How does a small helical protein hold on to a surface that is part grease and part charge? That is the problem posed by our target, a GIY-YIG nuclease family protein from a Nitrospinota bacterium. Its site combines strands and loops, with nonpolar side chains that invite close packing and charged ones that are costly to bury without a partner. All structures and binding effects here come from computation, and none is an experimental finding.

The target: MERSGGLYVVVLSLPRPALIKVGALGKIPFGAGTYMYVGSAIAGLEQRIARHKARQGKKLRWHIDYLRQRAKWMDALTFSPDGGECALARRVVEAVEGEWAYPRFGASDCRCRGHLAHAPGSASRAISALRSLGGRELAKGGGPAPMRVE

The starting binder: SIEKGLEFLKEVLKEVKKKGKDLTDEELAFLIFKLKEKYNKGKISEEFLYVSTQAAISFRDGKPYPKEKLKKVTSEEGKEFAKKAKELFEKYKQ

Predicted starting complex, target first:
């Protein structure tokens, strides 16, 4: 268990409303605005986030993969694993004053409302709210953050 | 309730019929977004939202009522809603 694990929030932007085919869910509606997808990794958090960021070179497997084909990547933040994905998703929806983007999006393994939040506002506003909630910038690969120079 | 769910779907179908083939994906997504808002407020179930969404898309596309896609609907109330949604779909399809 030497690789980092934890929770994360991927921030995407969709500039205009769209109907997007999302695997077995079929075509579903997305409004314009900012989307925040909550996920977790037992290990390999950085690799998981990099996979979500990629549009090409991956098999479309998860609900987020389909949205990512249409939506612009804005950021990803990491969170303490405390409370799990479902609790974090609820806190994210509240923090961004948003709504659930679609019933049970990303929630095939649980019974919660879903793991994708939507807010009509800007990504920068949503990212600020996520940081206030405890979100941290993803560390760059093997490069350390500034060594507490202050 | 089924009756309220059908009222919401009816309004969407009326708008789609009014615009016809000129209705873009973007405009249709906006109309269906109002159904998602009803779901988020607890006014319709997840299954009602699914049925209404697939029906509206097929209606705009000039396709038959999407019976195969709606086999995923398993609850008694959801199945009854889907049956009545089909009647509404056919009524407006003229």
């Amino acid at each position: 268990m030497e690789r980092s694990g934890g929770l994360y929030v991927v921030v995407l932007s969709l500039p205009r409303p769209a109907l997007i085919k999302v695997g077995a869910l079929g075509k579903i509606p997305f409004g314009a605005g900012t989307y925040m997808y909550v996920g977790s990794a037992i290990a390999g958090l950085e690799q998981r986030i990099a996979r979500h960021k990629a549009r090409q070179g991956k098999k479309l497997r998860w609900h987020i993969d389909y949205l990512r084909q249409r939506a612009k990547w804005m950021d990803a933040l990491t969170f303490s694993p405390d409370g799990g994905e479902c609790a974090l998703a609820r806190r994210v929806v509240e923090a961004v004053e948003g709504e659930w983007a679609y019933p049970r999006f990303g929630a095939s393994d649980c019974r919660c409302r879903g793991h994708l939040a939507h807010a009509p506002g800007s990504a920068s506003r949503a990212i600020s709210a996520l940081r206030s909630l405890g979100g941290r910038e993803l560390a760059k690969g093997g490069g350390p953050a500034p060594m507490r120079v202050e | 309730s089924i009756e309220k769910g059908l009222e919401f779907l009816k309004e969407v179908l009326k708008e789609v019929k009014k615009k016809g083939k000129d209705l873009t994906d973007e405009e249709l997504a906006f109309l269906i977004f109002k159904l998602k808002e009803k779901y988020n407020k607890g006014k319709i179930s997840e299954e009602f939202l699914y049925v209404s969404t697939q029906a509206a898309i097929s209606f705009r596309d000039g396709k038959p009522y999407p019976k195969e896609k709606l086999k995923k609907v398993t609850s008694e109330e959801g199945k009854e809603f889907a049956k009545k949604a089909k009647e509404l779909f056919e009524k407006y399809k003229q």

The binder faces the site mainly with helices 2 and 3. We compare each mutant with the template, meaning the best design so far.

## Mutant 1: helix 2 and its loop

We begin with A to L at position 29, F to Y at 33, E to R at 37 and Y to Q at 39. Computed binding goes down. In the template, A29 rests against target P17, A18 and L19, F33 meets G31 and H118, and E37 grazes E99. Binder Y39, in the loop, touches target P103 and hydrogen-bonds to R113. The mutant has no reliable pose, and we cannot single out a culprit.

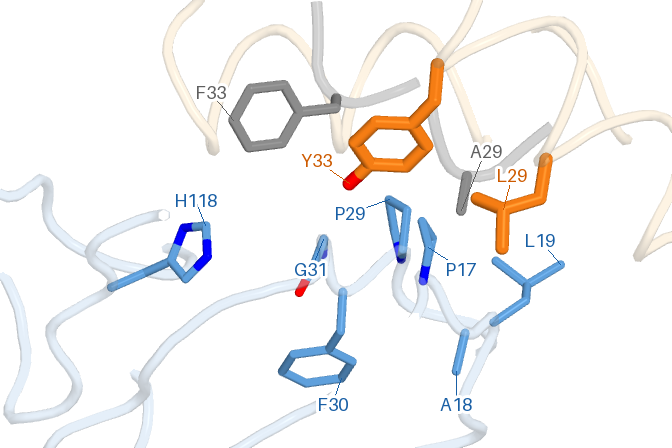
A to L at 29 and F to Y at 33 near target P17, L19, G31 and H118, with old side chains gray, new ones orange and target residues blue. Here and below, any dashes link polar atoms that lie close in one sampled model; only those that persist from model to model count as bonds in the text.

## Mutant 2: position 28

L to F at position 28 is expected to reduce affinity. This helix 2 leucine lies against target L19, and with phenylalanine the model finds no convincing placement. Perhaps a rigid ring fits poorly where a branched chain sat.

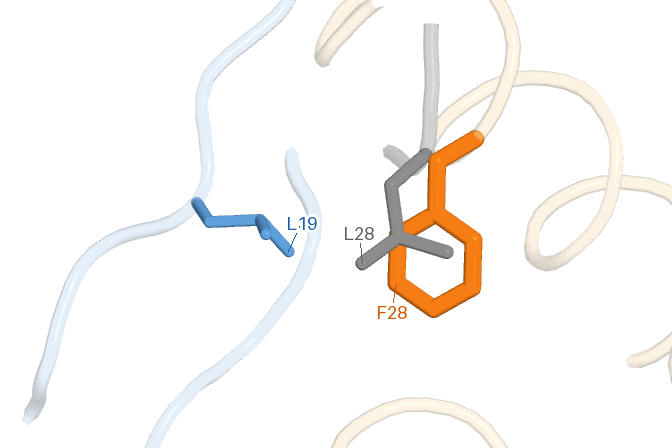
L to F at 28 beside target L19.

## Mutant 3: position 29

With A to E at position 29, we expect a much weaker binder. The alanine's methyl group nestles among target P17, A18 and L19, while the glutamate version has no dependable pose. A larger, charged group probably crowds that nonpolar patch.

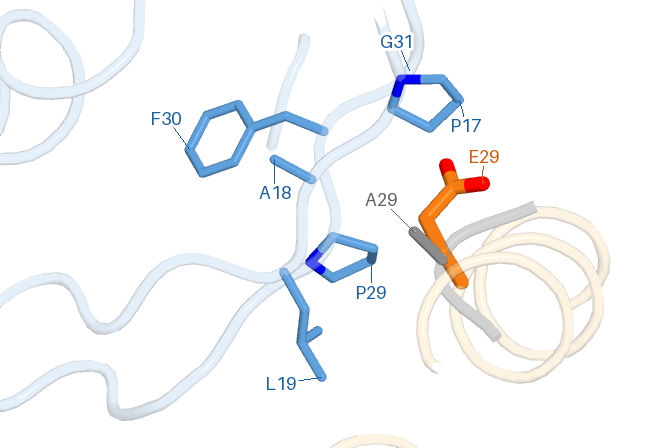
A to E at 29 with target P17, A18 and L19.

## Mutant 4: position 26

E to I at position 26 is predicted to destabilize the complex greatly. From helix 2, the glutamate touches target R16 and P17 and forms a salt bridge with the arginine. Isoleucine cannot pair with a charge, which may explain why the placement becomes uncertain.

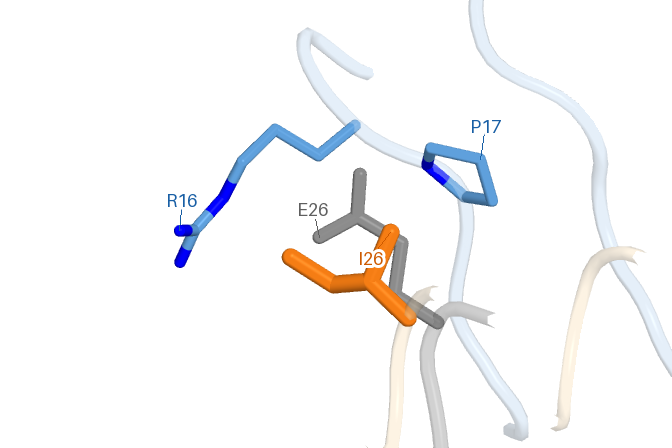
E to I at 26 near target R16 and P17.

## Mutant 5: position 36

For K to E at position 36, computed binding falls. The lysine, on helix 2, leans on target A101, and its replacement leaves no trustworthy pose. Repulsion from the nearby target E99 is one possible reason.

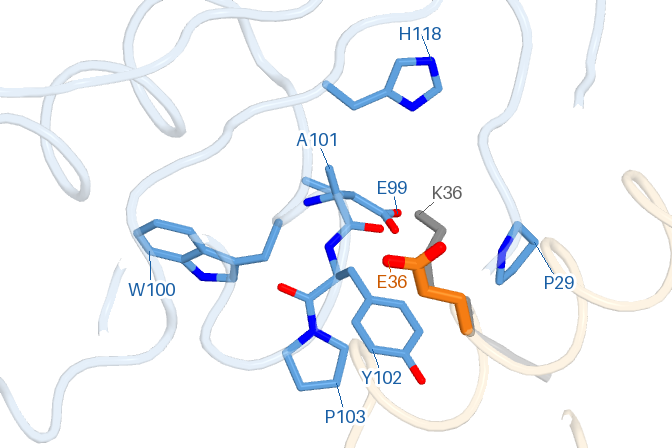
K to E at 36, overlaid on the earlier design's pose, with target E99, W100 and A101.

## Mutant 6: position 72

K to Q at position 72 is inferior by the score. This helix 4 lysine only brushes target A24, yet the mutant cannot be placed with confidence. So faint a contact does not explain the result.

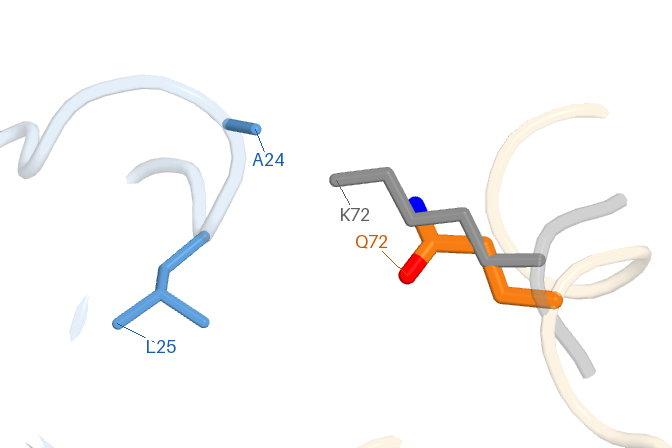
K to Q at 72 near target A24 and L25.

## Mutant 7: position 46

E to W at position 46 is expected to enhance affinity greatly. On helix 3, the glutamate lay against target P103 and R104. Tryptophan instead covers Y102 and P103 and hydrogen-bonds to the backbone of A101. A broad ring with a hydrogen-bond donor plausibly suits this loop.

But the whole binder also shifts. Its D25 gains a salt bridge with target K27 and its F33 reaches P29, while its E26 stops packing against R16 and P17 and its I32 leaves P29. The benefit may therefore belong partly to the new pose. This mutant becomes the template.

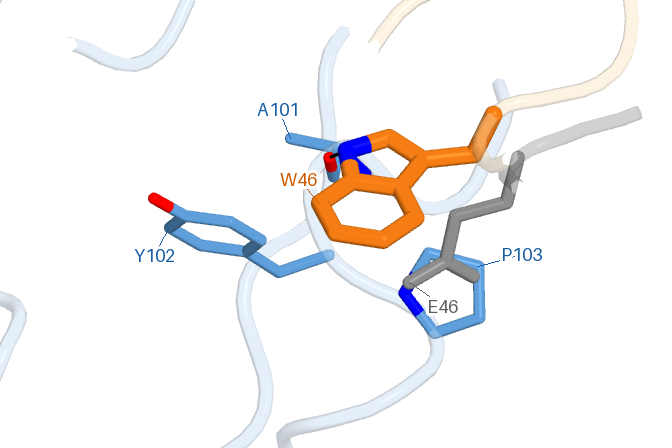
E to W at 46, with the old binder overlaid on the new pose, beside target A101, Y102 and P103.

## Mutant 8: three helices

Next come F to L at position 30, F to W at 33, Y to L at 50 and K to Q at 69. The result is expected to be a weaker binder. On helix 2, L30 improves on a glancing contact with target P17, but W33 misses P29, which phenylalanine reached. On helix 3, L50 gives up the tyrosine's hydrogen bond to the target L25 backbone and its contact with I28. Position 69 loses a faint touch on target G26. The lost packing may matter, though the effects are inseparable.

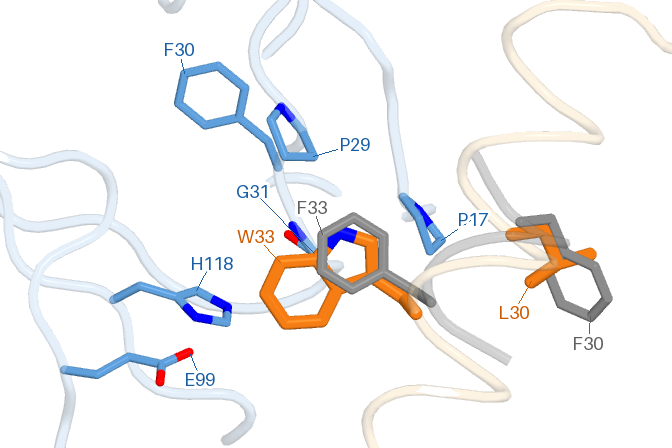
F to W at 33 and F to L at 30 with target P17, P29, F30 and G31.

## Mutant 9: across the interface

We combine A to Y at position 29, W to V at 46, R to W at 60 and K to W at 72. Computed binding drops sharply. No credible pose remains. The replacements remove the small side chain facing target A18, the ring over Y102 and P103, a positive charge near K27 and a lysine touching L25. Crowding at binder position 29 would fit the earlier mutants, but is not isolated here.

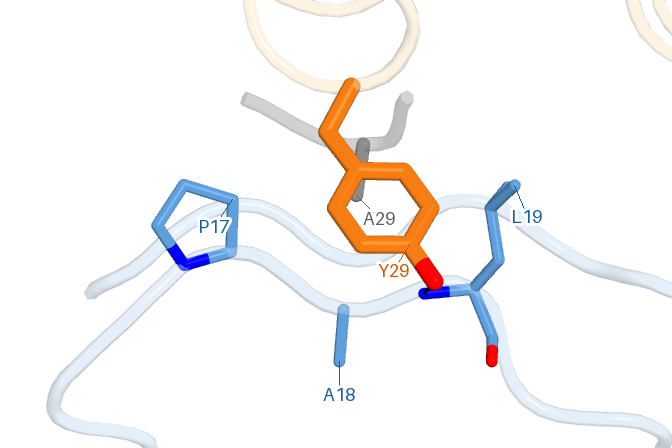
A to Y at 29 against target P17, A18 and L19.

## Mutant 10: position 50

Y to M at position 50 leaves computed binding essentially unchanged. Methionine forfeits the hydrogen bond to target L25, keeps I28 and adds Y102, so new packing may offset the loss. Elsewhere, binder E26 loses its salt bridge to target R16. We keep the existing template.

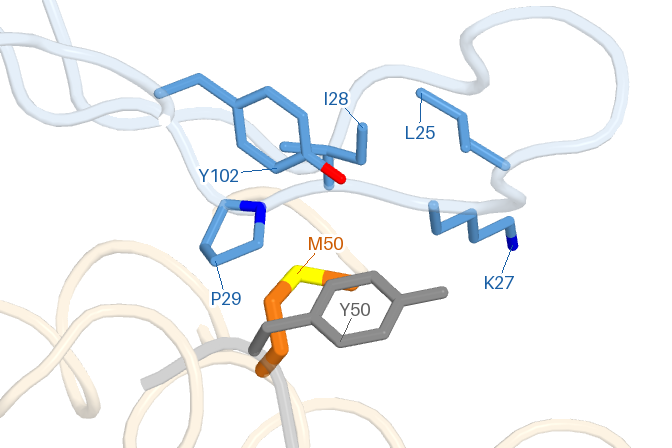
Y to M at 50 among target L25, I28 and Y102.

## Mutant 11: positions 30, 46, 50 and 70

Now take F to E at position 30, W to E at 46, Y to M at 50 and L to I at 70. Together they are predicted to stabilize the complex. Binder E30 turns a marginal contact into packing on target P17 and a salt bridge with R16. E46 loses the tryptophan's backbone hydrogen bond, but lies along target W100, Y102 and P103 and pairs with R113. Binder M50 and E47 also reach P103, while position 70, on helix 4, has no lasting contact before or after.

Notice that E46 is the starting residue, now with different partners. Since M50 alone was neutral, the salt bridges are an attractive explanation, though neither is tested separately. All four replacements enter the template.

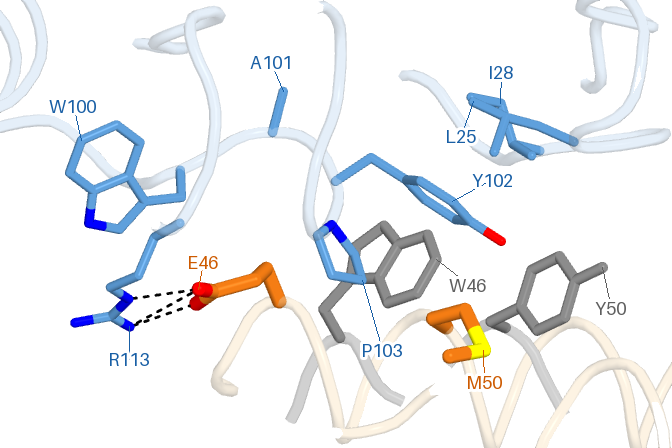
W to E at 46 and Y to M at 50 with target W100, Y102, P103 and R113.

## Mutant 12: position 25

D to E at position 25 is expected to lower affinity. Both acids, on helix 2, touch target L19 and form a salt bridge with K27, but in the mutant binder A29 loses L19. The extra methylene may nudge the helix out of its close fit.

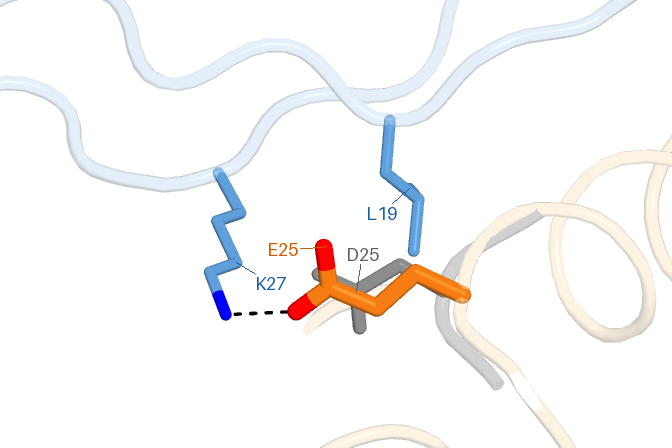
D to E at 25 beside target L19 and K27.

## Mutant 13: position 53

T to I at position 53 is far inferior by the score. Either residue meets target P29 from helix 3. With isoleucine, binder I57 gains target K27, but L28 leaves L19, and E47 and M50 leave P103. The added bulk seems to pry neighboring contacts apart.

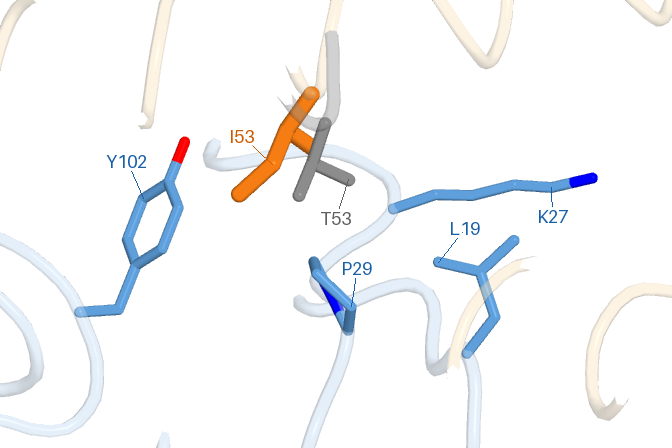
T to I at 53 with target L19, K27, P29 and Y102.

## Mutant 14: along helix 3

Here we have L to F at position 49, M to W at 50, V to Y at 51 and Q to N at 54. We expect a weaker binder. F49 loses the leucine's contact with target P29, which W50 picks up, and position 51 stays uninvolved. The shorter N54 loses the hydrogen bond to the target K27 backbone and merely skims Y102. Helix 2 contacts rearrange too, so the blame cannot be assigned.

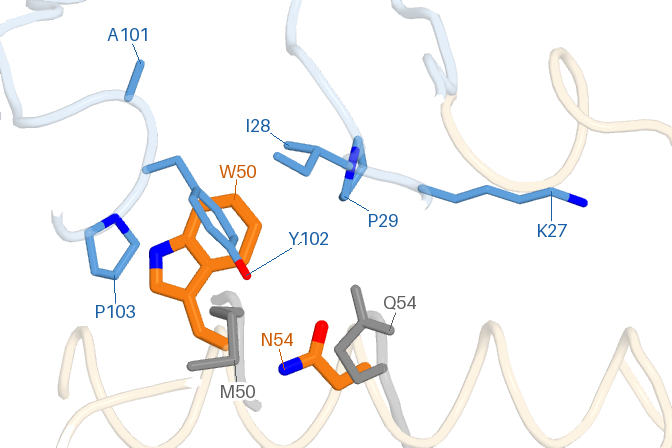
M to W at 50 and Q to N at 54 near target K27, P29, Y102 and P103.

## Mutant 15: positions 26, 30, 42 and 46

With E to M at position 26, E to R at 30, G to R at 42 and E to I at 46, computed binding goes down steeply. R30 puts a positive charge beside target R16, and I46 keeps nonpolar contacts but cannot pair with R113. M26, at a position now disengaged, just grazes target P17, and loop position 42 loses its slight contact with E99. Losing the salt bridges is the likeliest cause, although the replacements act together.

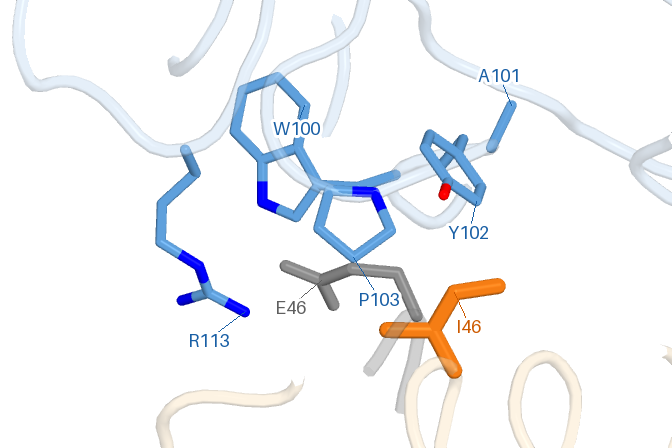
E to I at 46 with target A101, Y102, P103 and R113.

## What the target asks for

The best design is mutant 11: SIEKGLEFLKEVLKEVKKKGKDLTDEELAELIFKLKEKYNKGKISEEFLMVSTQAAISFRDGKPYPKEKIKKVTSEEGKEFAKKAKELFEKYKQ

It differs from the start by E30, M50 and I70, is far superior by the score, and has a confidently predicted interface.

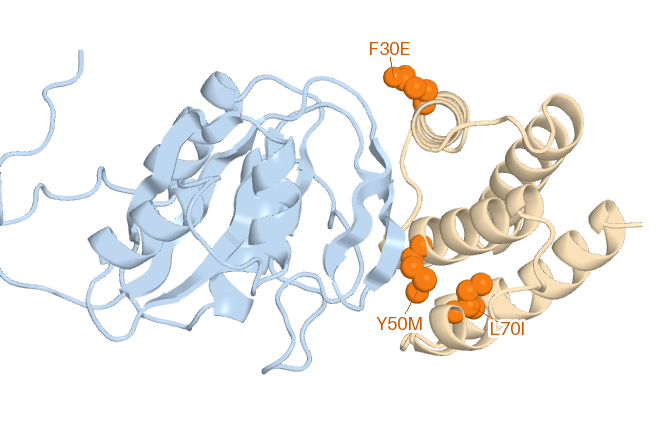
The final complex, with the target pale blue, the binder pale orange and side chains that differ from the start as orange spheres.

The predictions favor a snug, mostly nonpolar center. Binder L28 and I57 meet target L19, A29 fits against P17 through L19, and F33, L49 and T53 surround P29. Binder M50 covers target Y102 and P103, and Q54 reaches the K27 backbone.

Around that center, they favor complementary charges: binder D25 for target K27, E30 for R16, E46 for R113 and K36 for E99. Position 46 also does well with tryptophan, so its best side chain appears to depend on its neighbors and the pose.

They argue against extra bulk at binder positions 28, 29 and 53, a longer acid at 25, an acid at 36 and, less certainly, a positive charge facing target R16.